Target, an ArsR family transcriptional regulator from an unclassified Methylobacterium (possibly a single domain of it): MHKLAPSSLSRLRTLAATGPRFYQISVYMRRLETLGLVVGTGRARPAEDSAEYEITASGRQELIERYGAS

Starting antibody Fv, with heavy chain (HC) and light chain (LC) each numbered sequentially: VH: EVQLQQSGPGLVKPSQTLSLTCAISGDSVSSSSSRWNWIRQSPSRGLEWLGRTGYSSKWRNDYAVSVKSRITINPDTSKNQFSLQLNSVTPEDTAVYYCARAGLVDRGDIVYPRLDVWGQGTMVTVSS VL: QAVVTQPASVSGSPGQSITISCTGTSSYNIDDQPISWYQQHPGKAPKLIIYENSKRPSGISYRFSGSKSGNTASLTISGLQAEDEANYYCSSVGLFVSFGGGTKVTVL

Modelled complex:
């Protein structure tokens, strides 16, 4: 289980709930991407400094370990 | 106003498949702002979430670990319904089964699901 | 089974305030999770009364309030009335949905 800021964790939960979603490129999204919990889809909105992300299998496993079965 | 109407048999024999249907009015099963859940309730286990289906850019199903090997939830866009199939049932599957909508309240960067509409419930007894 | 803990029962007299706790475990922390509360009368489906820790859906009495501090969420019912006699469940919603064991509220 990784150490995640609340803002990173709530975005991870949101992506699990909604599917792919645009976010501003930020320290929170870069942290999730570095850990392999999200991945860019390849779409971007440069005028908004945003990219589209989606949750990975590792990202879903992180949520399972935190909030799933025990 | 969103309403959920359940249907299906209340008695199922052990080893058979439990099948229930939830009909939706006032919303679409394919709405990107809604997710469609099954929950059950028994005296021994209380309220237990079983799984959900939903559409965004594609259909995605999520199932509770405890039933993952036996459960299927299917949307039916033509009838605006979604179903539950639970295979190989035992008496421990006896419960009241509920369908429920999870509304996705969009607050900019964060979405928090909430189970804001529930079906009436279906008592299912698994007995010889 | 339960990853959050609620007292089995709470009672109060009409007009009093009562509080129901919902506490995560050492291995299941709810500090970062939005908590919902559901009311269930006998023979009826659960009804959402609090979401996102403290928000009330339209049509829910202001007598119901919710809060969360650290690993504990609380539901408070003020001005207790006979119709508040029901079971109350806390819930965390994310990839999976978890429910507490429920608290039976009795109005004396």
């Amino acid at each position: 289980m990784h150490k995640l800021a609340p803002s990173s964790l709530s975005r991870l939960r949101t992506l699990a709930a909604t599917g792919p979603r645009f976010y501003q490129i930020s320290v929170y999204m870069r942290r999730l991407e570095t850990l392999g919990l999200v991945v860019g889809t390849g779409r971007a909105r440069p005028a908004e400094d945003s990219a589209e992300y989606e949750i990975t299998a590792s990202g879903r496993q992180e949520l399972i370990e935190r909030y799933g079965a025990s | 106003e969103v309403q959920l109407q359940q249907s299906g048999p209340g008695l199922v024999k052990p080893s058979q498949t439990l099948s229930l249907t939830c009909a939706i009015s006032g919303d679409s099963v394919s709405s990107s702002s809604s997710r469609w859940n099954w929950i059950r309730q028994s005296p021994s286990r209380g309220l237990e979430w079983l799984g959900r289906t939903g559409y965004s850019s594609k259909w995605r199903n999520d199932y509770a670990v405890s039933v993952k090997s036996r459960i299927t939830i299917n949307p039916d866009t033509s009838k605006n319904q979604f179903s539950l199939q639970l295979n190989s049932v035992t008496p421990e599957d006896t419960a009241v089964y509920y369908c429920a909508r999870a509304g996705l309240v969009d607050r900019g960067d964060i979405v928090y699901p909430r189970l804001d509409v529930w079906g009436q419930g279906t008592m299912v007894t698994v007995s010889s | 089974q339960a990853v959050v803990t609620q007292p089995a029962s709470v009672s109060g007299s009409p007009g009093q305030s009562i509080t129901i706790s919902c506490t995560g475990t050492s291995s299941y922390n709810i500090d970062d999770q939005p908590i919902s509360w559901y009311q269930q009368h006998p023979g009826k489906a659960p009804k959402l009364i609090i979401y996102e820790n403290s928000k009330r859906p339209s049509g829910i009495s202001y007598r119901f309030s919710g809060s969360k501090s650290g690993n504990t969420a609380s539901l408070t019912i003020s001005g207790l009335q006979a119709e508040d006699e029901a079971n109350y469940y806390c819930s965390s919603v994310g990839l999976f949905v978890s429910f507490g064991g429920g608290t039976k509220v009795t109005v004396l």

Nothing here was measured at the bench: every structure and every effect on binding is a model's prediction.

Round 1 applies HC V111Y/LC Q33W to the starting design, the first parent sequence. HC Val111, in CDR-H3, lies against target Thr14 and Thr18 and hydrogen bonds to Thr14 through its backbone, while LC Gln33, in CDR-L1, rests on target Tyr67. The variant underperforms in silico by a wide margin and is dropped. The model cannot place it reliably on the target. Both swaps put large rings against target helices, so crowding is plausible, though neither can be blamed individually.

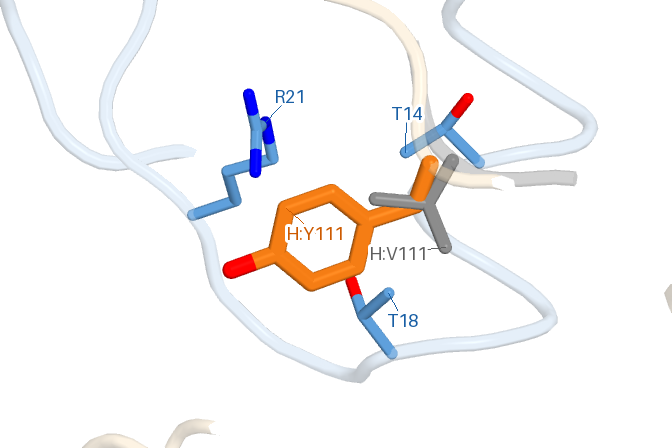
HC V111Y beside target Thr14, Thr18 and Arg21, with the old side chain gray, the new one orange and target residues blue. The close-ups each come from a single predicted structure, whose polar contacts are dashed; the description keeps to bonds found in a majority of the models.

Round 2 tries HC S56A/G108R. Ser56, in CDR-H2, hydrogen bonds to the backbone of target Thr18, and the backbone of Gly108, in CDR-H3, bonds to target Arg21. In silico the pair badly underperforms the parent sequence. No dependable complex emerges. Alanine lacks the serine hydroxyl, and arginine brings bulk and positive charge toward Arg21; either could be responsible.

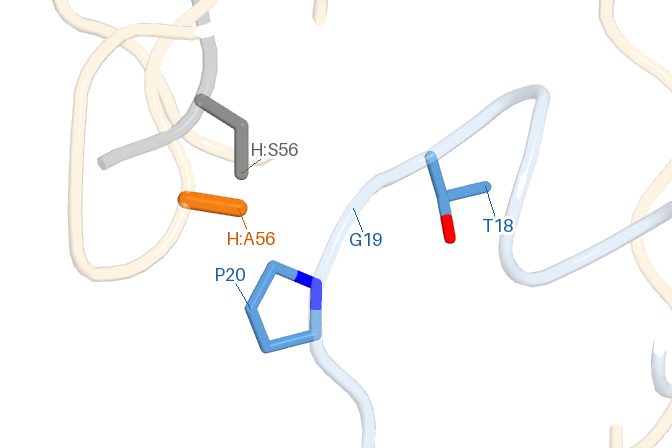
HC S56A with target Thr18, Gly19 and Pro20.

Round 3 makes the single swap HC G108Y, at the glycine whose backbone bonds to target Arg21. It too underperforms heavily in silico, and its binding mode is unresolved. Since variants with arginine and tyrosine both fare poorly, the loop may need glycine's small size or backbone freedom here.

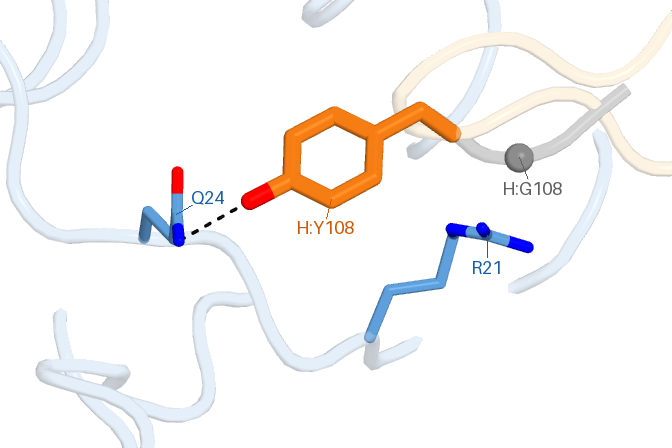
HC G108Y with target Arg21 and Gln24.

Round 4 combines HC R35F/I110N/LC Y28I. HC Arg35, in CDR-H1, hydrogen bonds to the backbone of target Ala17 and Thr18. HC Ile110 sits against target Ser10 and Arg11, and LC Tyr28 against target Tyr67. The result is a large underperformance in silico. With no trustworthy structure, the cause stays open: the swaps remove a hydrogen bond donor, a hydrophobic contact and an aromatic pairing all at once.

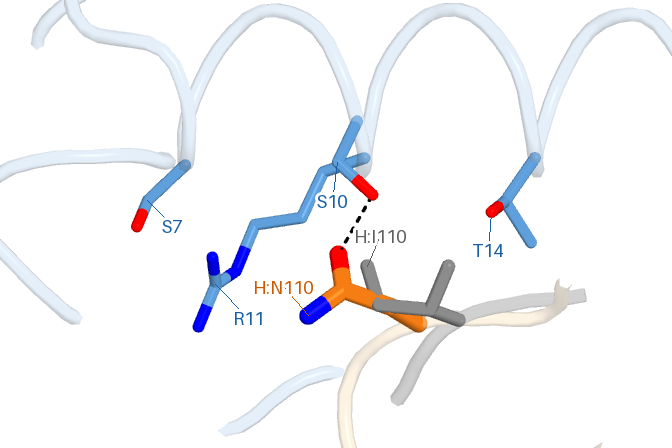
HC I110N with target Ser7, Ser10, Arg11 and Thr14.

Round 5 tests HC P113L, at a CDR-H3 proline that has no lasting contact with the target. The variant outperforms in silico and becomes the parent sequence. Leu113 only grazes target Ala17. A hydrophobic side chain suits that small nonpolar neighbor, but the contact is so light that freeing the loop from proline's constraint may matter as much.

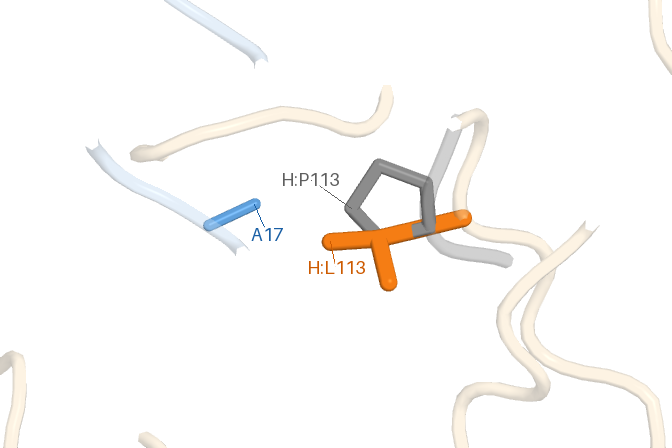
HC P113L with target Ala17.

Round 6 introduces HC L104Y, where the CDR-H3 leucine just brushes target Thr18. Against the new parent sequence, it underperforms sharply in silico and is set aside. The model finds no convincing placement, and the leucine's faint contact does not explain why.

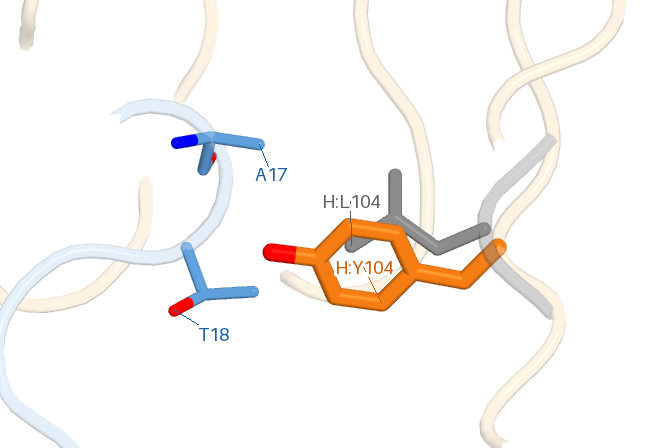
HC L104Y, overlaid on the parent sequence's pose, with target Ala17 and Thr18.

Round 7 makes LC Y28I/D32E in CDR-L1. Tyr28 leans on target Tyr67; Asp32 hydrogen bonds to the same tyrosine and, through its backbone, to target Arg13. This pair underperforms markedly in silico, leaving the docking uncertain. Glutamate keeps the charge but lengthens the side chain, and isoleucine gives up the ring, so either might spoil the fit around Tyr67.

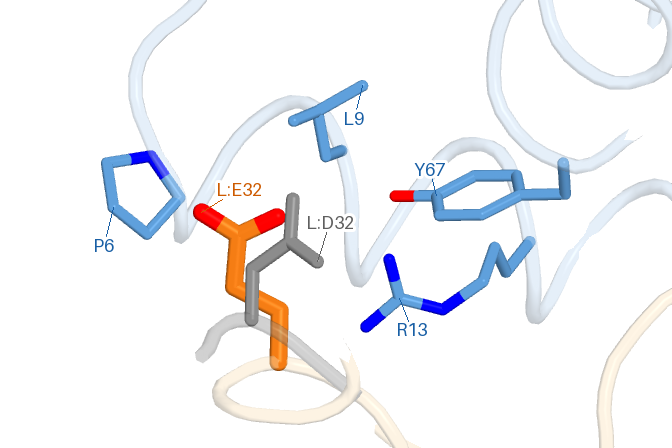
LC D32E with target Pro6, Leu9, Arg13 and Tyr67.

Round 8 turns to LC D31G, at a CDR-L1 aspartate with no persistent target contact. The variant roughly matches the parent sequence in silico and is not kept. Gly31 makes no stable contact either, which suggests that this side chain contributes little to predicted binding.

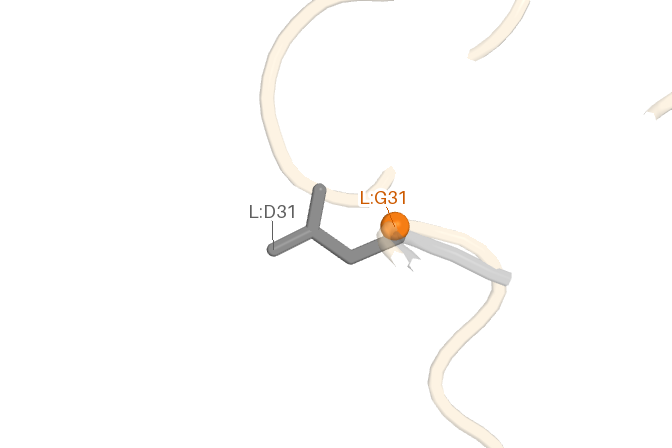
LC D31G, with no target residue near enough to draw.

Round 9 tries LC S27R, at another CDR-L1 position without a regular partner on the target. In silico it underperforms by a long way. The complex is no longer predicted with confidence, and no lost serine contact accounts for that.

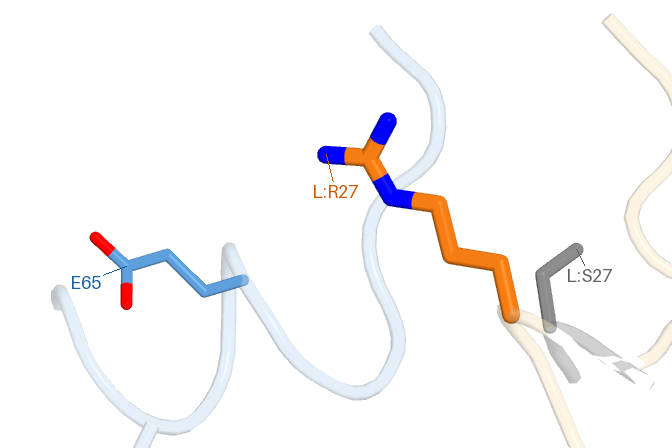
LC S27R with target Glu65.

Round 10 tests HC I110H. In the current parent sequence, this CDR-H3 isoleucine lies against target Ser10. The swap underperforms severely in silico and yields no credible binding mode. Histidine here, like asparagine in round 4, is more polar than isoleucine, so this loop arrangement may prefer a nonpolar side chain.

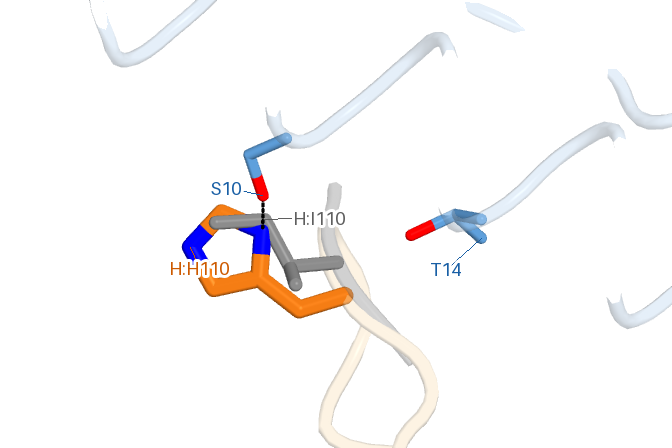
HC I110H with target Ser10 and Thr14.

Round 11 joins HC S57W/LC D32H/F96H. HC Ser57 skims target Pro20, and LC Asp32 bonds to target Arg13 and Tyr67. LC Phe96, in CDR-L3, nestles against target Ile64, Tyr67 and Gly68. Together the swaps greatly underperform in silico, and the Fv's position is unclear. Added bulk at 57, lost charge at 32 and a more polar ring on a hydrophobic patch are all candidate causes.

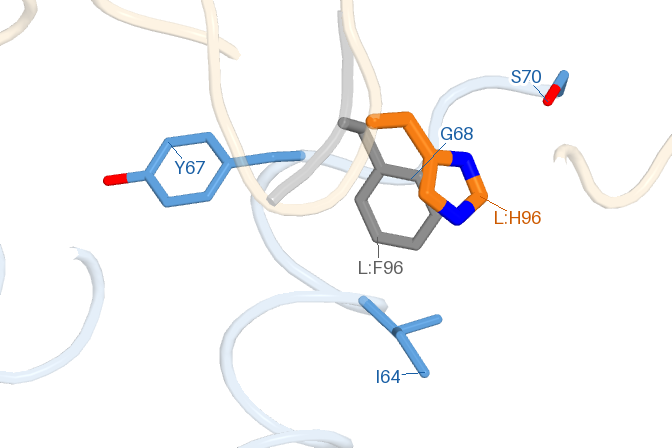
LC F96H, overlaid on the parent sequence's pose, with target Ile64, Tyr67, Gly68 and Ser70.

Round 12 pairs HC L104F/LC F96W, enlarging both the leucine at the edge of target Thr18 and the phenylalanine on target Ile64, Tyr67 and Gly68. The variant underperforms steeply in silico. No reliable structure results. Tryptophan may be too large for the patch, but round 6 shows that a ring at HC 104 can be enough to unsettle this parent sequence.

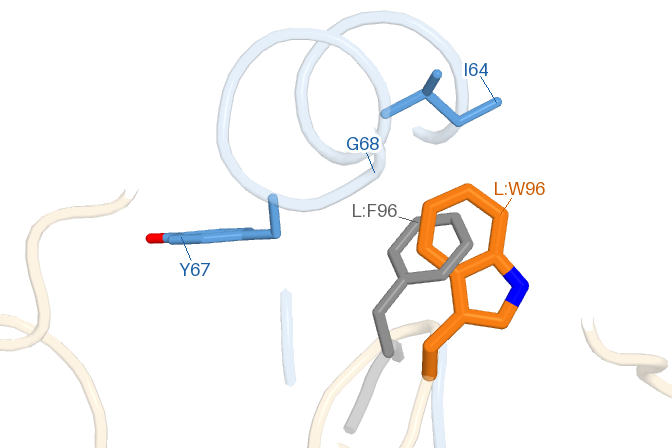
LC F96W with target Ile64, Tyr67 and Gly68.

Round 13 returns to LC Ser27, which has no stable target contact, with S27V. Again the variant strongly underperforms in silico and cannot be docked with assurance. Valine and arginine have little in common, so this parent sequence may rely on serine for its loop shape, although the contacts offer no explanation.

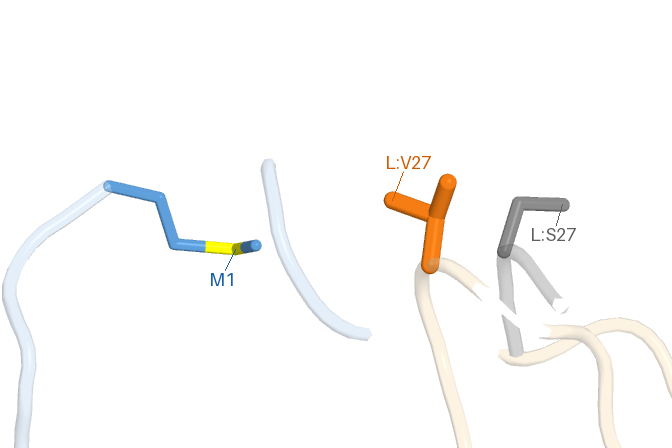
LC S27V with target Met1.

Round 14 combines HC A102L/L104Y/LC S27R. HC Ala102, in CDR-H3, and LC Ser27 have no consistent target contacts, and HC Leu104 lightly meets target Thr18. This variant outperforms in silico by a wide margin, and all three swaps enter the parent sequence.

The Fv shifts on the target. HC Tyr104 now rests on target Thr18, HC Leu102 brushes target Ala17, and LC Arg27 still has no regular partner. HC Arg35 settles against Thr18 and bonds to its backbone while releasing Ala17, and HC Arg52 gains a bond to the backbone of target Ala16. The HC Ser56 bond to Thr18 disappears, as does the salt bridge from HC Asp62 to target Arg60.

L104Y and S27R each fared very poorly alone, so their effect depends on context. Leu102 may reshape CDR-H3 so that the tyrosine can cover Thr18, but A102L was never tested alone and the gain belongs to the combination.

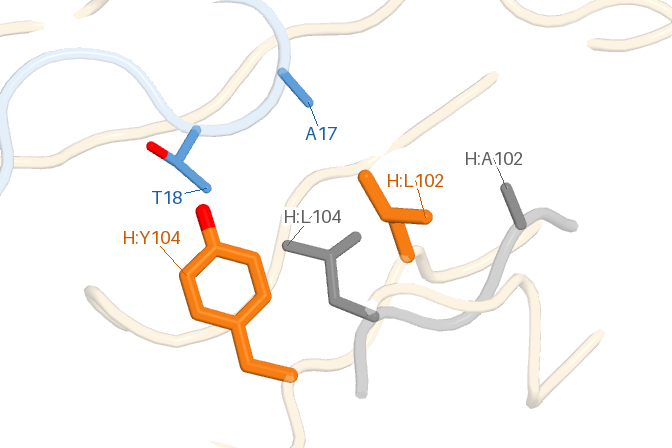
HC L104Y and HC A102L with target Ala17 and Thr18.

Round 15 applies HC R35G/S57T/D109L. Arg35 lies on target Thr18 and bonds to its backbone, Ser57 is loosely near target Pro20, Arg43 and Glu52, and Asp109 forms a salt bridge with target Arg11. The set substantially underperforms in silico and is discarded. Gly35 loses touch with the target, Leu109 only skims Arg11, and Thr57 keeps the serine's light contacts. Also lost are the HC Arg52 bond to target Ala16, the HC Lys58 contact with target Pro20 and the HC Gly108 bond to target Arg21. Removing the polar anchors at 35 and 109 probably loosens the surrounding loops.

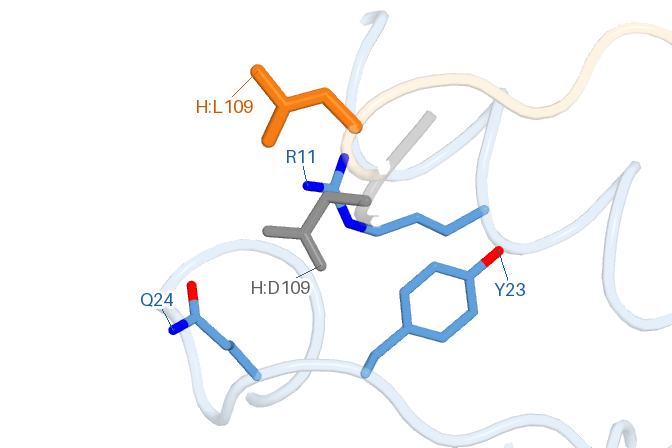
HC D109L with target Arg11, Tyr23 and Gln24.

Round 16 makes HC R60T/V105I. HC Arg60, in CDR-H2, presses against the target's own Arg60, putting like charges together, while HC Val105 has no sustained target contact. In silico the pair outperforms the parent sequence and replaces it. HC Thr60 sits lightly by target Gly19 and Pro20, and HC Ile105 remains out of contact. HC Ser57 gains a hydrogen bond to target Glu52, LC Leu95 gains contact with target Leu63, and HC Arg35 moves its bond from target Thr18 to Ala17. Relief of charge repulsion is the likeliest reason, though the two swaps were not separated.

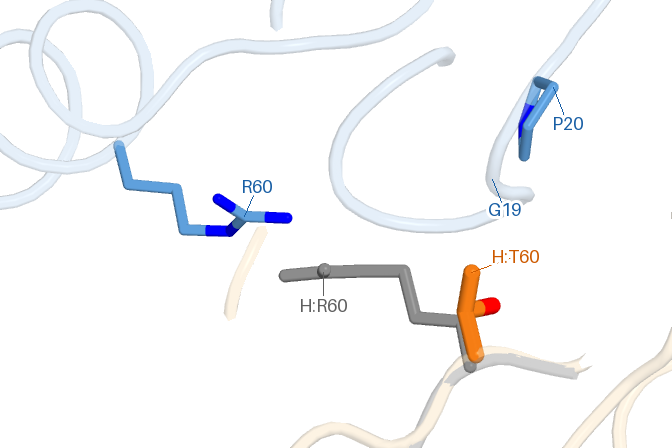
HC R60T with target Gly19, Pro20 and Arg60.

Round 17 tries HC R52N/D106N/V111F. Arg52 lies on target Ala17 and bonds to the backbone of Ala16 and Ala17, Asp106 forms a salt bridge with target Arg21, and Val111 fits against target Thr14 and Arg21. The variant underperforms drastically in silico and is not adopted. Its placement is undetermined. The asparagines give up arginine's reach and aspartate's charge, and phenylalanine may crowd position 111 as tyrosine might have in round 1.

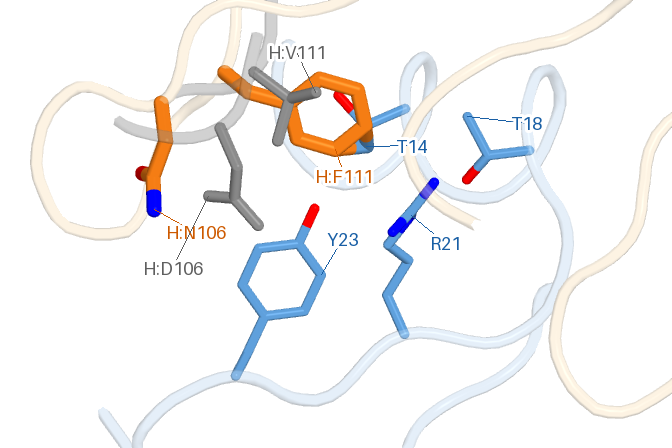
HC V111F and HC D106N with target Thr14, Thr18, Arg21 and Tyr23.

The best design overall is the round 16 parent sequence, carrying HC R60T/A102L/L104Y/V105I/P113L/LC S27R. It far outperforms the starting design in silico, and its interface is predicted with confidence.

Final sequence: VH: EVQLQQSGPGLVKPSQTLSLTCAISGDSVSSSSSRWNWIRQSPSRGLEWLGRTGYSSKWTNDYAVSVKSRITINPDTSKNQFSLQLNSVTPEDTAVYYCARLGYIDRGDIVYLRLDVWGQGTMVTVSS VL: QAVVTQPASVSGSPGQSITISCTGTSRYNIDDQPISWYQQHPGKAPKLIIYENSKRPSGISYRFSGSKSGNTASLTISGLQAEDEANYYCSSVGLFVSFGGGTKVTVL

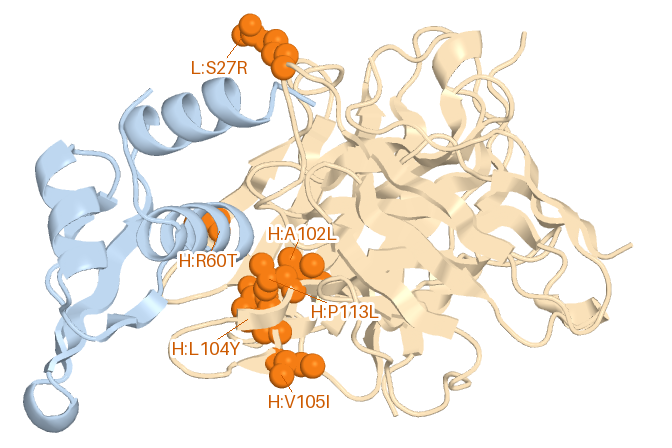
The whole final complex, with the target pale blue, the binder pale orange and side chains that differ from the start as orange spheres.

The predictions favor a binder that grips the helix end at target Ala16 to Thr18. Long hydrogen bond donors, HC Arg35 and Arg52, reach the backbone there, while HC Tyr104 and Leu113 cover Thr18, with Leu102 accompanying the tyrosine. Nearby, the modelled interface uses a compact HC Val111 against target Thr14 and Arg21, and complementary charges: HC Asp106 with target Arg21 and HC Lys58 with target Glu54. Small hydroxyl residues, HC Ser56 and Ser57, bond to the target's Pro20 backbone and Glu52.

On the target's C-terminal helix and tail, the predictions favor aromatic and aliphatic cover. LC Tyr28, Asp32 and Gln33 surround target Tyr67, LC Leu95 lies on target Leu63 and Ile64, and LC Phe96 ends up by target Ala69 and Ser70.

The model appears to disfavor a positive charge facing target Arg60, large side chains at HC 108 and 111, polar ones at HC 110, and removal of the arginine and aspartate anchors. Much of that evidence comes from combined swaps, and HC 104 and LC 27 show that a swap disfavored alone can still belong to a favored combination.